The target was a PqqD family protein from Gammaproteobacteria, or possibly one domain of it: MNHLQSIIGRATQVCYTQIAHDEIVILNPIDENFYHLNESAVDLWLSLETPKTVLELAQVLAKKYAGHAKLYQQDVIDWIDDTKQKGILITMENVNATTHA

The starting binder was a nanobody of 120 residues: QVQLQESGGGLVQPGGSLRLSCTASESIFRFNLMGWYRQISGKERELVARISIKSDLTDYSDSVKGRFTITRDNTKNTVYLQMNSLKRGDTAVYYCNAFPPVTSNGRSIWGQGTQVTVSS

Predicted complex (target, then binder):
Amino acid sequence: MNHLQSIIGRATQVCYTQIAHDEIVILNPIDENFYHLNESAVDLWLSLETPKTVLELAQVLAKKYAGHAKLYQQDVIDWIDDTKQKGILITMENVNATTHA
Amino acid sequence: QVQLQESGGGLVQPGGSLRLSCTASESIFRFNLMGWYRQISGKERELVARISIKSDLTDYSDSVKGRFTITRDNTKNTVYLQMNSLKRGDTAVYYCNAFPPVTSNGRSIWGQGTQVTVSS
């Protein structure tokens, strides 16, 4: 279960290619699958060049697509859960508990 | 492919009212958010109002809060924008937008726009 303060990162084994401004293809070499991301999923993926909290990811969408982050929170949670099942995102261990870094 | 059809724009005097409609060619339940943006001449497109299809949570820009109301009719796959107390600064092309779930890996959909002109 992802909480608003859970820290999300890219899995270290994956690589990706941006094939258009709003389209990315990700390879997960463990399951040997390609995953396509479009539009808002690309925005979230690119922002995860550095780890971010769930709340920060909702704020990425709110900044680009307008509205309050609250409108995006559940959609982001759902996307994280789905994308973690694909093995291309991870929830970081919260050893240092730093959402402020 | 889903299409959005706007209607209800036109010319009104300051203080007047208009009601915009946006009808989707398919069920609106395939989207997370629907709403309205506007482009005032010489400015960037800006959010006016949005409604969450799942939760009915709404969001309004500060410039329209208290004057505009977004609602929906699920049986008609239609979202409405009731615009009251219109001001000259509300003159713009108004665009309907539908934002799919991020998990659907879909793209947002825009209507063609409808002109609202507030002039005496």

The site lay largely on the target's helices, around Tyr65, Leu71, Tyr72, Asp75 and Trp79. It extended to a loop carrying Ala66 to His68, and to a stretch of strand and loop from His36 to Glu39. The nanobody met this surface with all three CDR loops and a little of its framework. I number residues sequentially along each chain, without an antibody numbering scheme.

Every structure here was computed, and the effect of each substitution was inferred from the predicted interface, with nothing measured. Each candidate was made from the best design so far, which I call the reference, and compared with it.

We begin with S108M, in CDR3, and the predicted call was that binding went up. The binder's Ser108 had hydrogen-bonded to the target's Glu39 through both its backbone and its side chain. Methionine kept the backbone bond, gave up the other, and reached over to lie against the target's Tyr65. A flexible, nonpolar side chain suits an aromatic ring, and that contact was probably worth more than an exposed hydroxyl bond, even though the binder's Leu57 lost touch with the target's Lys70. This candidate became the reference.

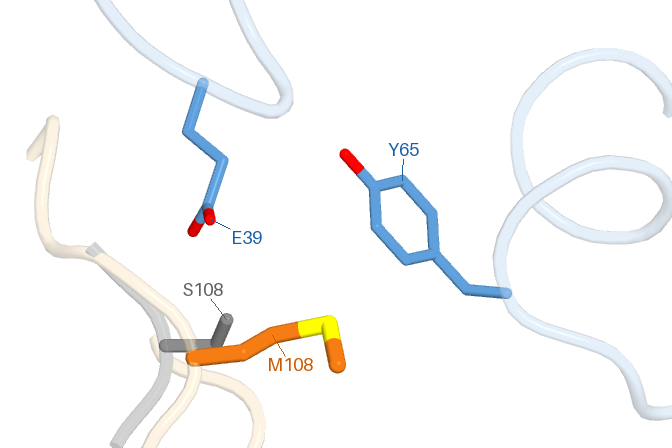
S108M beside the target's Glu39 and Tyr65, with the old side chain in gray, the new one in orange and target residues in blue, as in all the close-ups. Throughout, dashed lines are the polar contacts of just the one model drawn; a bond that most other predictions lack is treated as absent in the text.

Next came N32S, in CDR1, and against the reference the predicted advantage went to the candidate. The binder's Asn32 had donated a hydrogen bond to the target's Asp75, and serine did the same. The contacts therefore did not explain the gain, although a shorter donor may have fitted the space more comfortably. Ser32 joined Met108 in the reference.

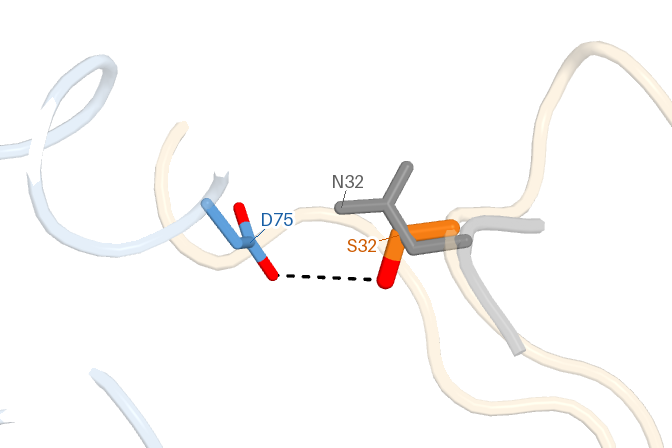
N32S with the target's Asp75.

Given P100I, in CDR3, the model expected greatly diminished binding. The binder's Pro100 had only grazed the target's Asp75, yet with isoleucine there the complex could not be placed with any confidence. Proline restricts the backbone, so my inference is that it held CDR3 in the shape its neighbours needed. A residue can matter without making much contact itself. The reference kept its proline.

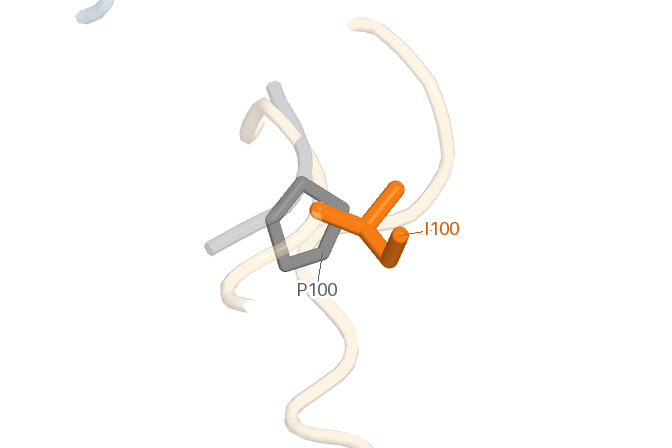
P100I, with no target residue near enough to be drawn.

D59Q, in CDR2, was predicted to bind far more loosely than the reference. The binder's Asp59 had hydrogen-bonded to the backbone of the target's His68 and rested against His68 and Leu71. Glutamine touched Gly67 and His68 and bonded to the histidine side chain, but the backbone bond and the Leu71 contact were gone. A short carboxylate is a good acceptor for a backbone NH in a loop, and the longer, neutral amide apparently could not stand in for it. Asp59 stayed.

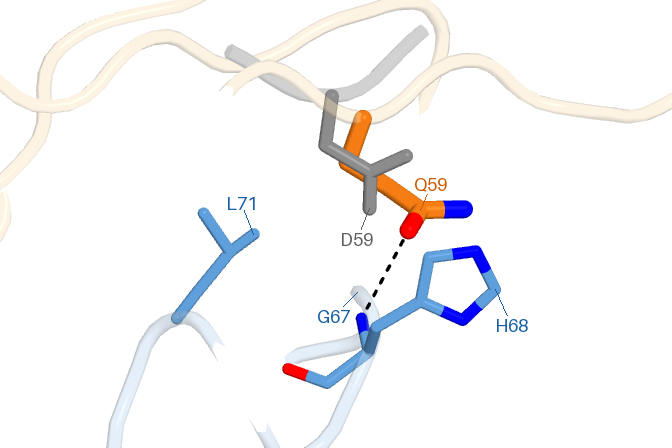
D59Q with the target's Gly67, His68 and Leu71.

Under L57F, also in CDR2, the interface was predicted to become weaker. The binder's Leu57 lay against the target's Lys70 and Leu71 in the reference, and phenylalanine kept both and added His68. Elsewhere, however, the binder's Ser32 lost its bond to the target's Asp75, and the binder's Arg50 lost its bond to the backbone of the target's Tyr65. The larger ring may have nudged the nanobody out of position, buying local contact at the expense of hydrogen bonds. It was not kept.

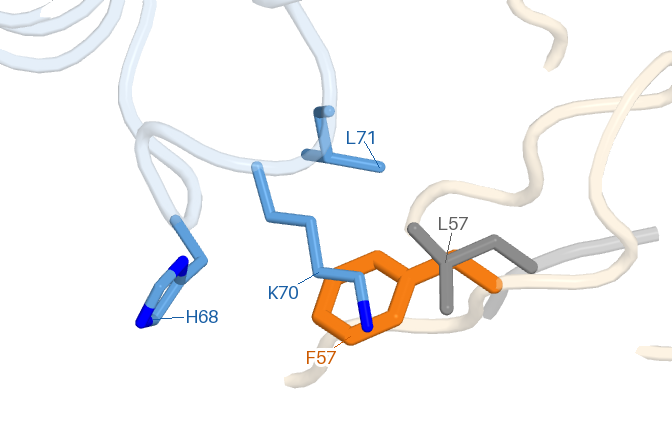
L57F with the target's His68, Lys70 and Leu71.

For N105H, in CDR3, the computed call was that binding went down. The binder's Asn105 had run alongside a target strand, bonding to the backbone of His36, touching Leu37 and using its own backbone to bond to Asn38. Histidine retained only that last bond. An asparagine amide can pair with exposed backbone much as another strand would, and the bulkier ring seemed to lack the geometry for it. The asparagine remained.

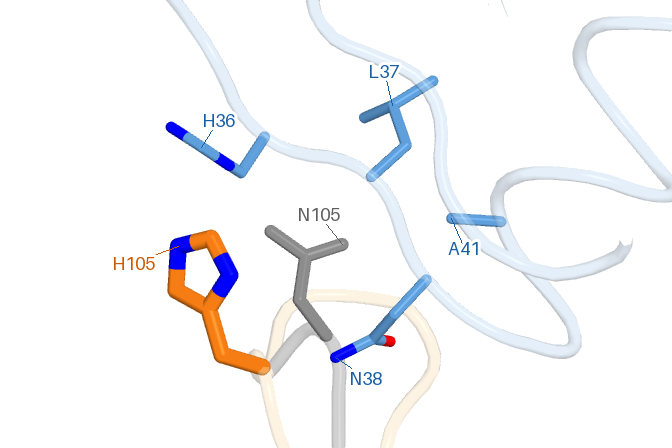
N105H with the target's His36, Leu37, Asn38 and Ala41.

V102I against the reference was a predicted tie. The binder's Val102, in CDR3, sat among the target's Ser40, Ala41, Asp75 and Trp79, with a backbone hydrogen bond to Asp75. Isoleucine preserved that bond and, while leaving Ser40, reached further in to Leu44, Leu61 and Val76. This largely hydrophobic pocket evidently had room for either branched side chain, but the longer list of contacts brought no clear benefit. The reference stayed with valine.

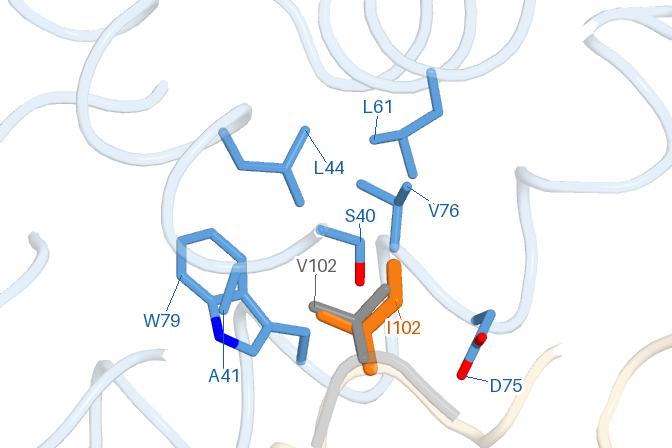
V102I with the target's Ser40, Ala41, Leu44, Leu61, Asp75, Val76 and Trp79.

Given T103I, one position along, the model expected diminished binding. The binder's Thr103 had nestled against the target's Asp78 and Trp79, whereas isoleucine left both and touched Asp82 instead. A small, partly polar residue plausibly suited this rim, where an aromatic ring lies among acidic groups. The larger hydrocarbon ended up beside a carboxylate, a poor partner for it, and was set aside.

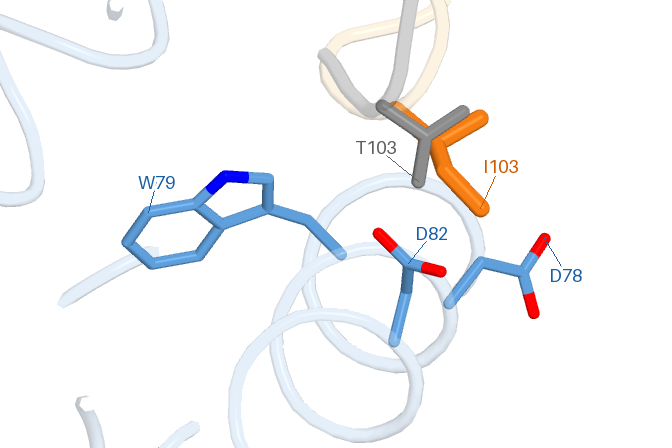
T103I with the target's Asp78, Trp79 and Asp82.

F99L, in CDR3, was predicted to bind more loosely than the reference. The binder's Phe99 had spanned the target's Tyr65 and Tyr72, while leucine reached only Tyr65. In CDR1, the binder's Ser32 also lost its bond to the target's Asp75, and the binder's Leu33 came away from the target's Leu71. I infer that the broad ring both filled the space by the tyrosines and helped seat the neighbouring loop. Phe99 was retained.

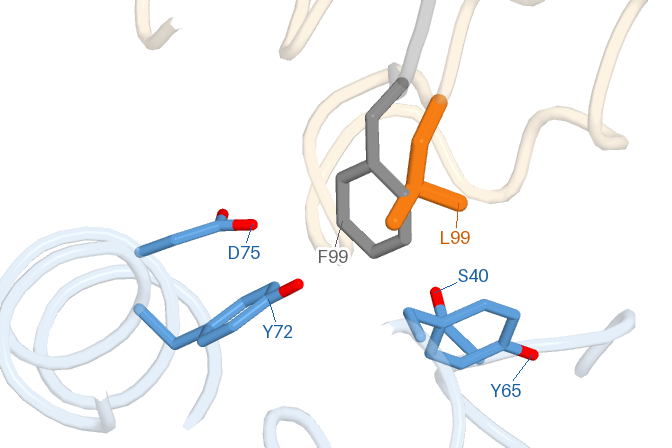
F99L with the target's Ser40, Tyr65, Tyr72 and Asp75.

Under S32A, the modelled interface became weaker. Alanine is serine without the hydroxyl, so this was a clean test of that group. The binder's residue 32 lost its hydrogen bond to the target's Asp75 and made no consistent contact in its place. A new touch between the binder's Asp59 and the target's Gly67 did not compensate. Small size alone was apparently not enough, and serine stayed.

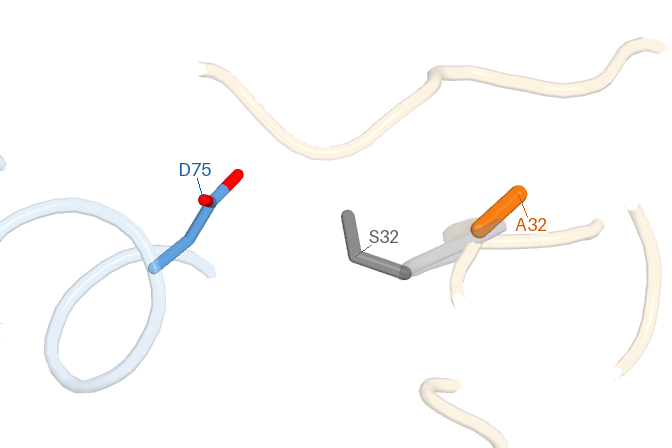
S32A with the target's Asp75.

For L57R, the predicted call was that binding went sharply down. The binder's Leu57 had rested on the target's Lys70 and Leu71, but arginine gave no reliable arrangement of the complex, so there were no new contacts to read. Placing a positive charge beside a lysine may have been unfavorable. Together with the phenylalanine result, this suggested that the position preferred a nonpolar side chain of moderate size. Leucine remained.

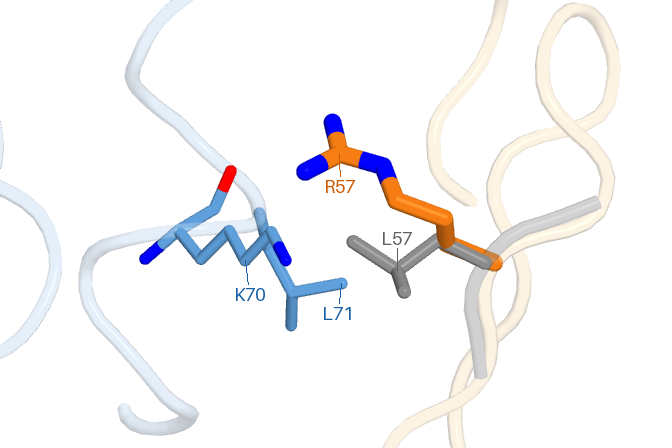
L57R laid onto the earlier design's pose, with the target's Lys70 and Leu71.

With S32Y against the reference, the predicted advantage went to the reference. Tyrosine has a hydroxyl too, but carries it at the far end of a large ring, and it neither replaced serine's bond to the target's Asp75 nor found a stable contact of its own. The binder's Leu33 also left the target's Leu71. The binder's Asp59 and Val102 picked up the target's Gly67 and Leu44, respectively, but this was not enough to keep the candidate. A donor here seemed useful only at the right distance.

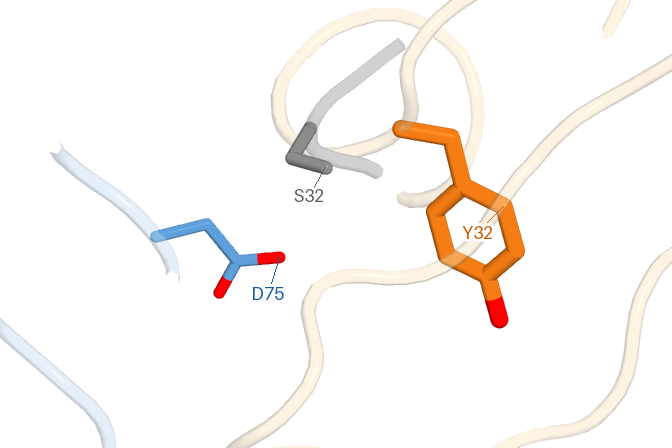
S32Y with the target's Asp75.

Given R50K, in CDR2, the model expected improved binding. The binder's Arg50 had hydrogen-bonded to the target's Tyr72 and to the backbone of Tyr65 and Ala66, while leaning on Leu71. Lysine reproduced all of this, and the only other change was that the binder's Asp59 no longer touched Leu71. The contacts offered no explanation, though a compact ammonium group might fit among those oxygens more easily than a broad guanidinium. Lys50 was carried into the reference, alongside Ser32 and Met108.

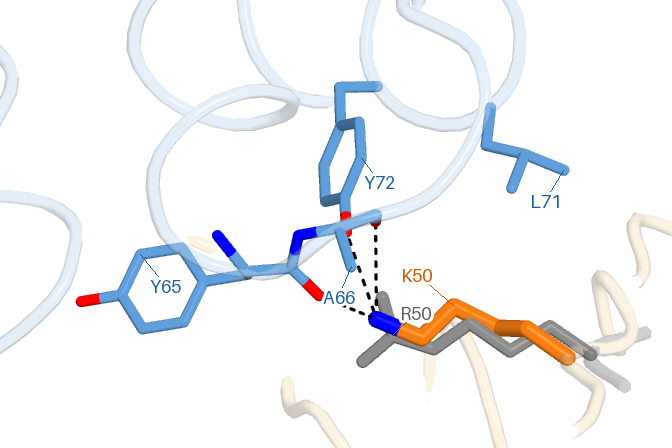
R50K with the target's Tyr65, Ala66, Leu71 and Tyr72.

N105L was predicted to be a looser binder than this new reference. The binder's Asn105 had bonded to the backbone of the target's His36 and Asn38 and lain along Leu37 and Asn38. Leucine is similar in size, but its side chain cannot form hydrogen bonds, and it merely rested on His36. The binder's Arg107 lost its hold on the target's Asn38 as well. As with histidine, the likely cost was the amide's pairing with the strand, and Asn105 stayed.

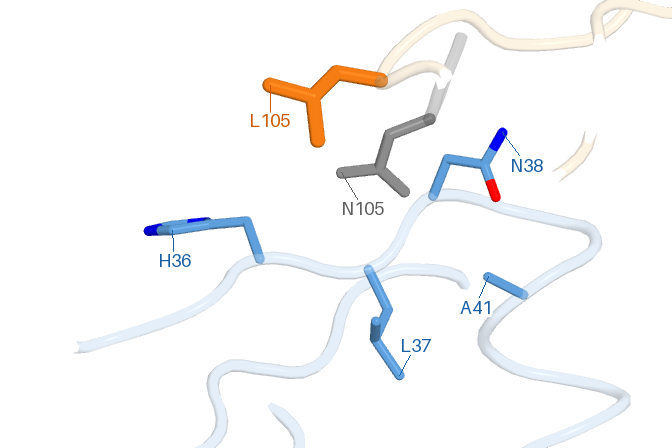
N105L with the target's His36, Leu37, Asn38 and Ala41.

Under P101I, in CDR3, the interface was computed to become weaker. Both the binder's Pro101 and its replacement only brushed the target's Asp75. The difference appeared further along, where the binder's Thr103 slipped from the target's Asp78 toward Asp82, recalling the shift seen with T103I. This proline, too, probably helped shape the loop, and it was kept.

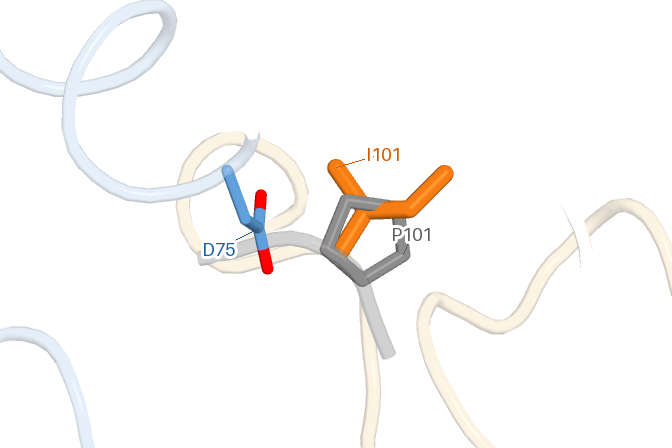
P101I with the target's Asp75.

For S32G, the predicted call was that binding went down. With no side chain, the binder's residue 32 lost the hydrogen bond to the target's Asp75 and had no lasting contact. Glycine may also have loosened CDR1, but the missing bond was what it shared with alanine and tyrosine, and so is the simplest explanation for all three. Serine was retained.

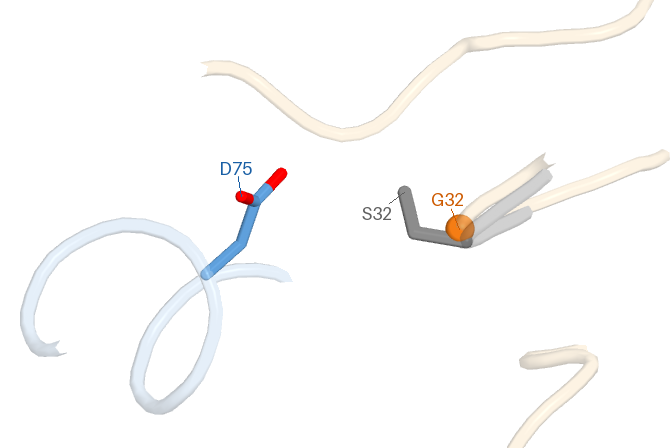
S32G with the target's Asp75.

With D59P against the reference, the predicted advantage went to the reference by a wide margin. The binder's Asp59 had bonded to both the backbone and the side chain of the target's His68, while proline touched only Leu71. The binder's Lys50 also lost its bonds to the target's Ala66 and Tyr72, and the binder's Ser32 let go of the target's Asp75. Proline may have distorted the binder's backbone, but like glutamine it lacked the bond to the His68 backbone, which points to that bond as an anchor. The aspartate stayed.

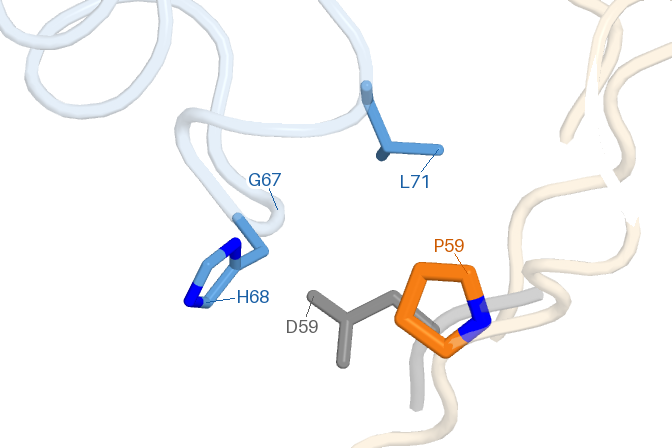
D59P with the target's Gly67, His68 and Leu71.

The best design overall thus carried N32S, R50K and S108M. It had a confidently modelled interface and was predicted to bind far better than the starting nanobody: QVQLQESGGGLVQPGGSLRLSCTASESIFRFSLMGWYRQISGKERELVAKISIKSDLTDYSDSVKGRFTITRDNTKNTVYLQMNSLKRGDTAVYYCNAFPPVTSNGRMIWGQGTQVTVSS

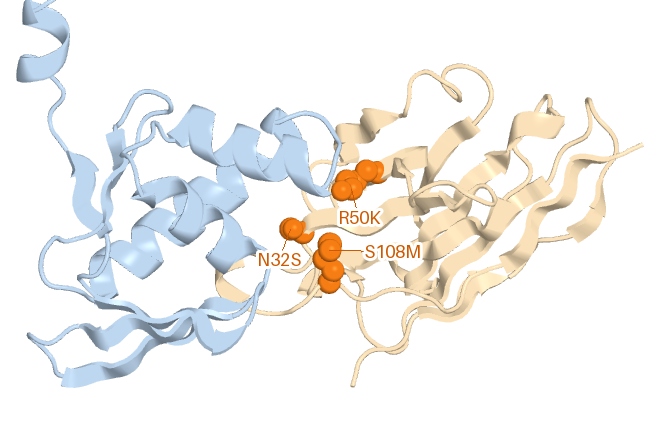
The whole final complex, with the target in pale blue, the binder in pale orange and the side chains that differ from the start as orange spheres.

So what does this target want from a binder? The predictions favor short, accurately placed polar groups: a serine at 32 for the target's Asp75, an aspartate at 59 for His68, and an asparagine at 105 for the backbone of His36 and Asn38. At binder position 50 they favor lysine over arginine, bonding to the target's Tyr72 and the backbone of Tyr65 and Ala66.

Among these, they favor nonpolar side chains of the proper size: phenylalanine at 99 against the target's Tyr65 and Tyr72, methionine at 108 on Tyr65, leucine at 57 by Lys70, and valine or isoleucine at 102 in the pocket beside Trp79, with a small threonine at 103 on its rim. The binder's Leu33, Tyr37, Leu47 and Arg107 also contributed contacts, including a salt bridge from Arg107 to the target's Asp22, but were never varied.

The predictions argue against replacing the binder's prolines at 100 and 101, putting bulk or positive charge at 57, and giving up the hydrogen bonds at 32, 59 or 105. The largest computed losses came from disturbing Pro100 or Asp59, or from placing arginine at 57.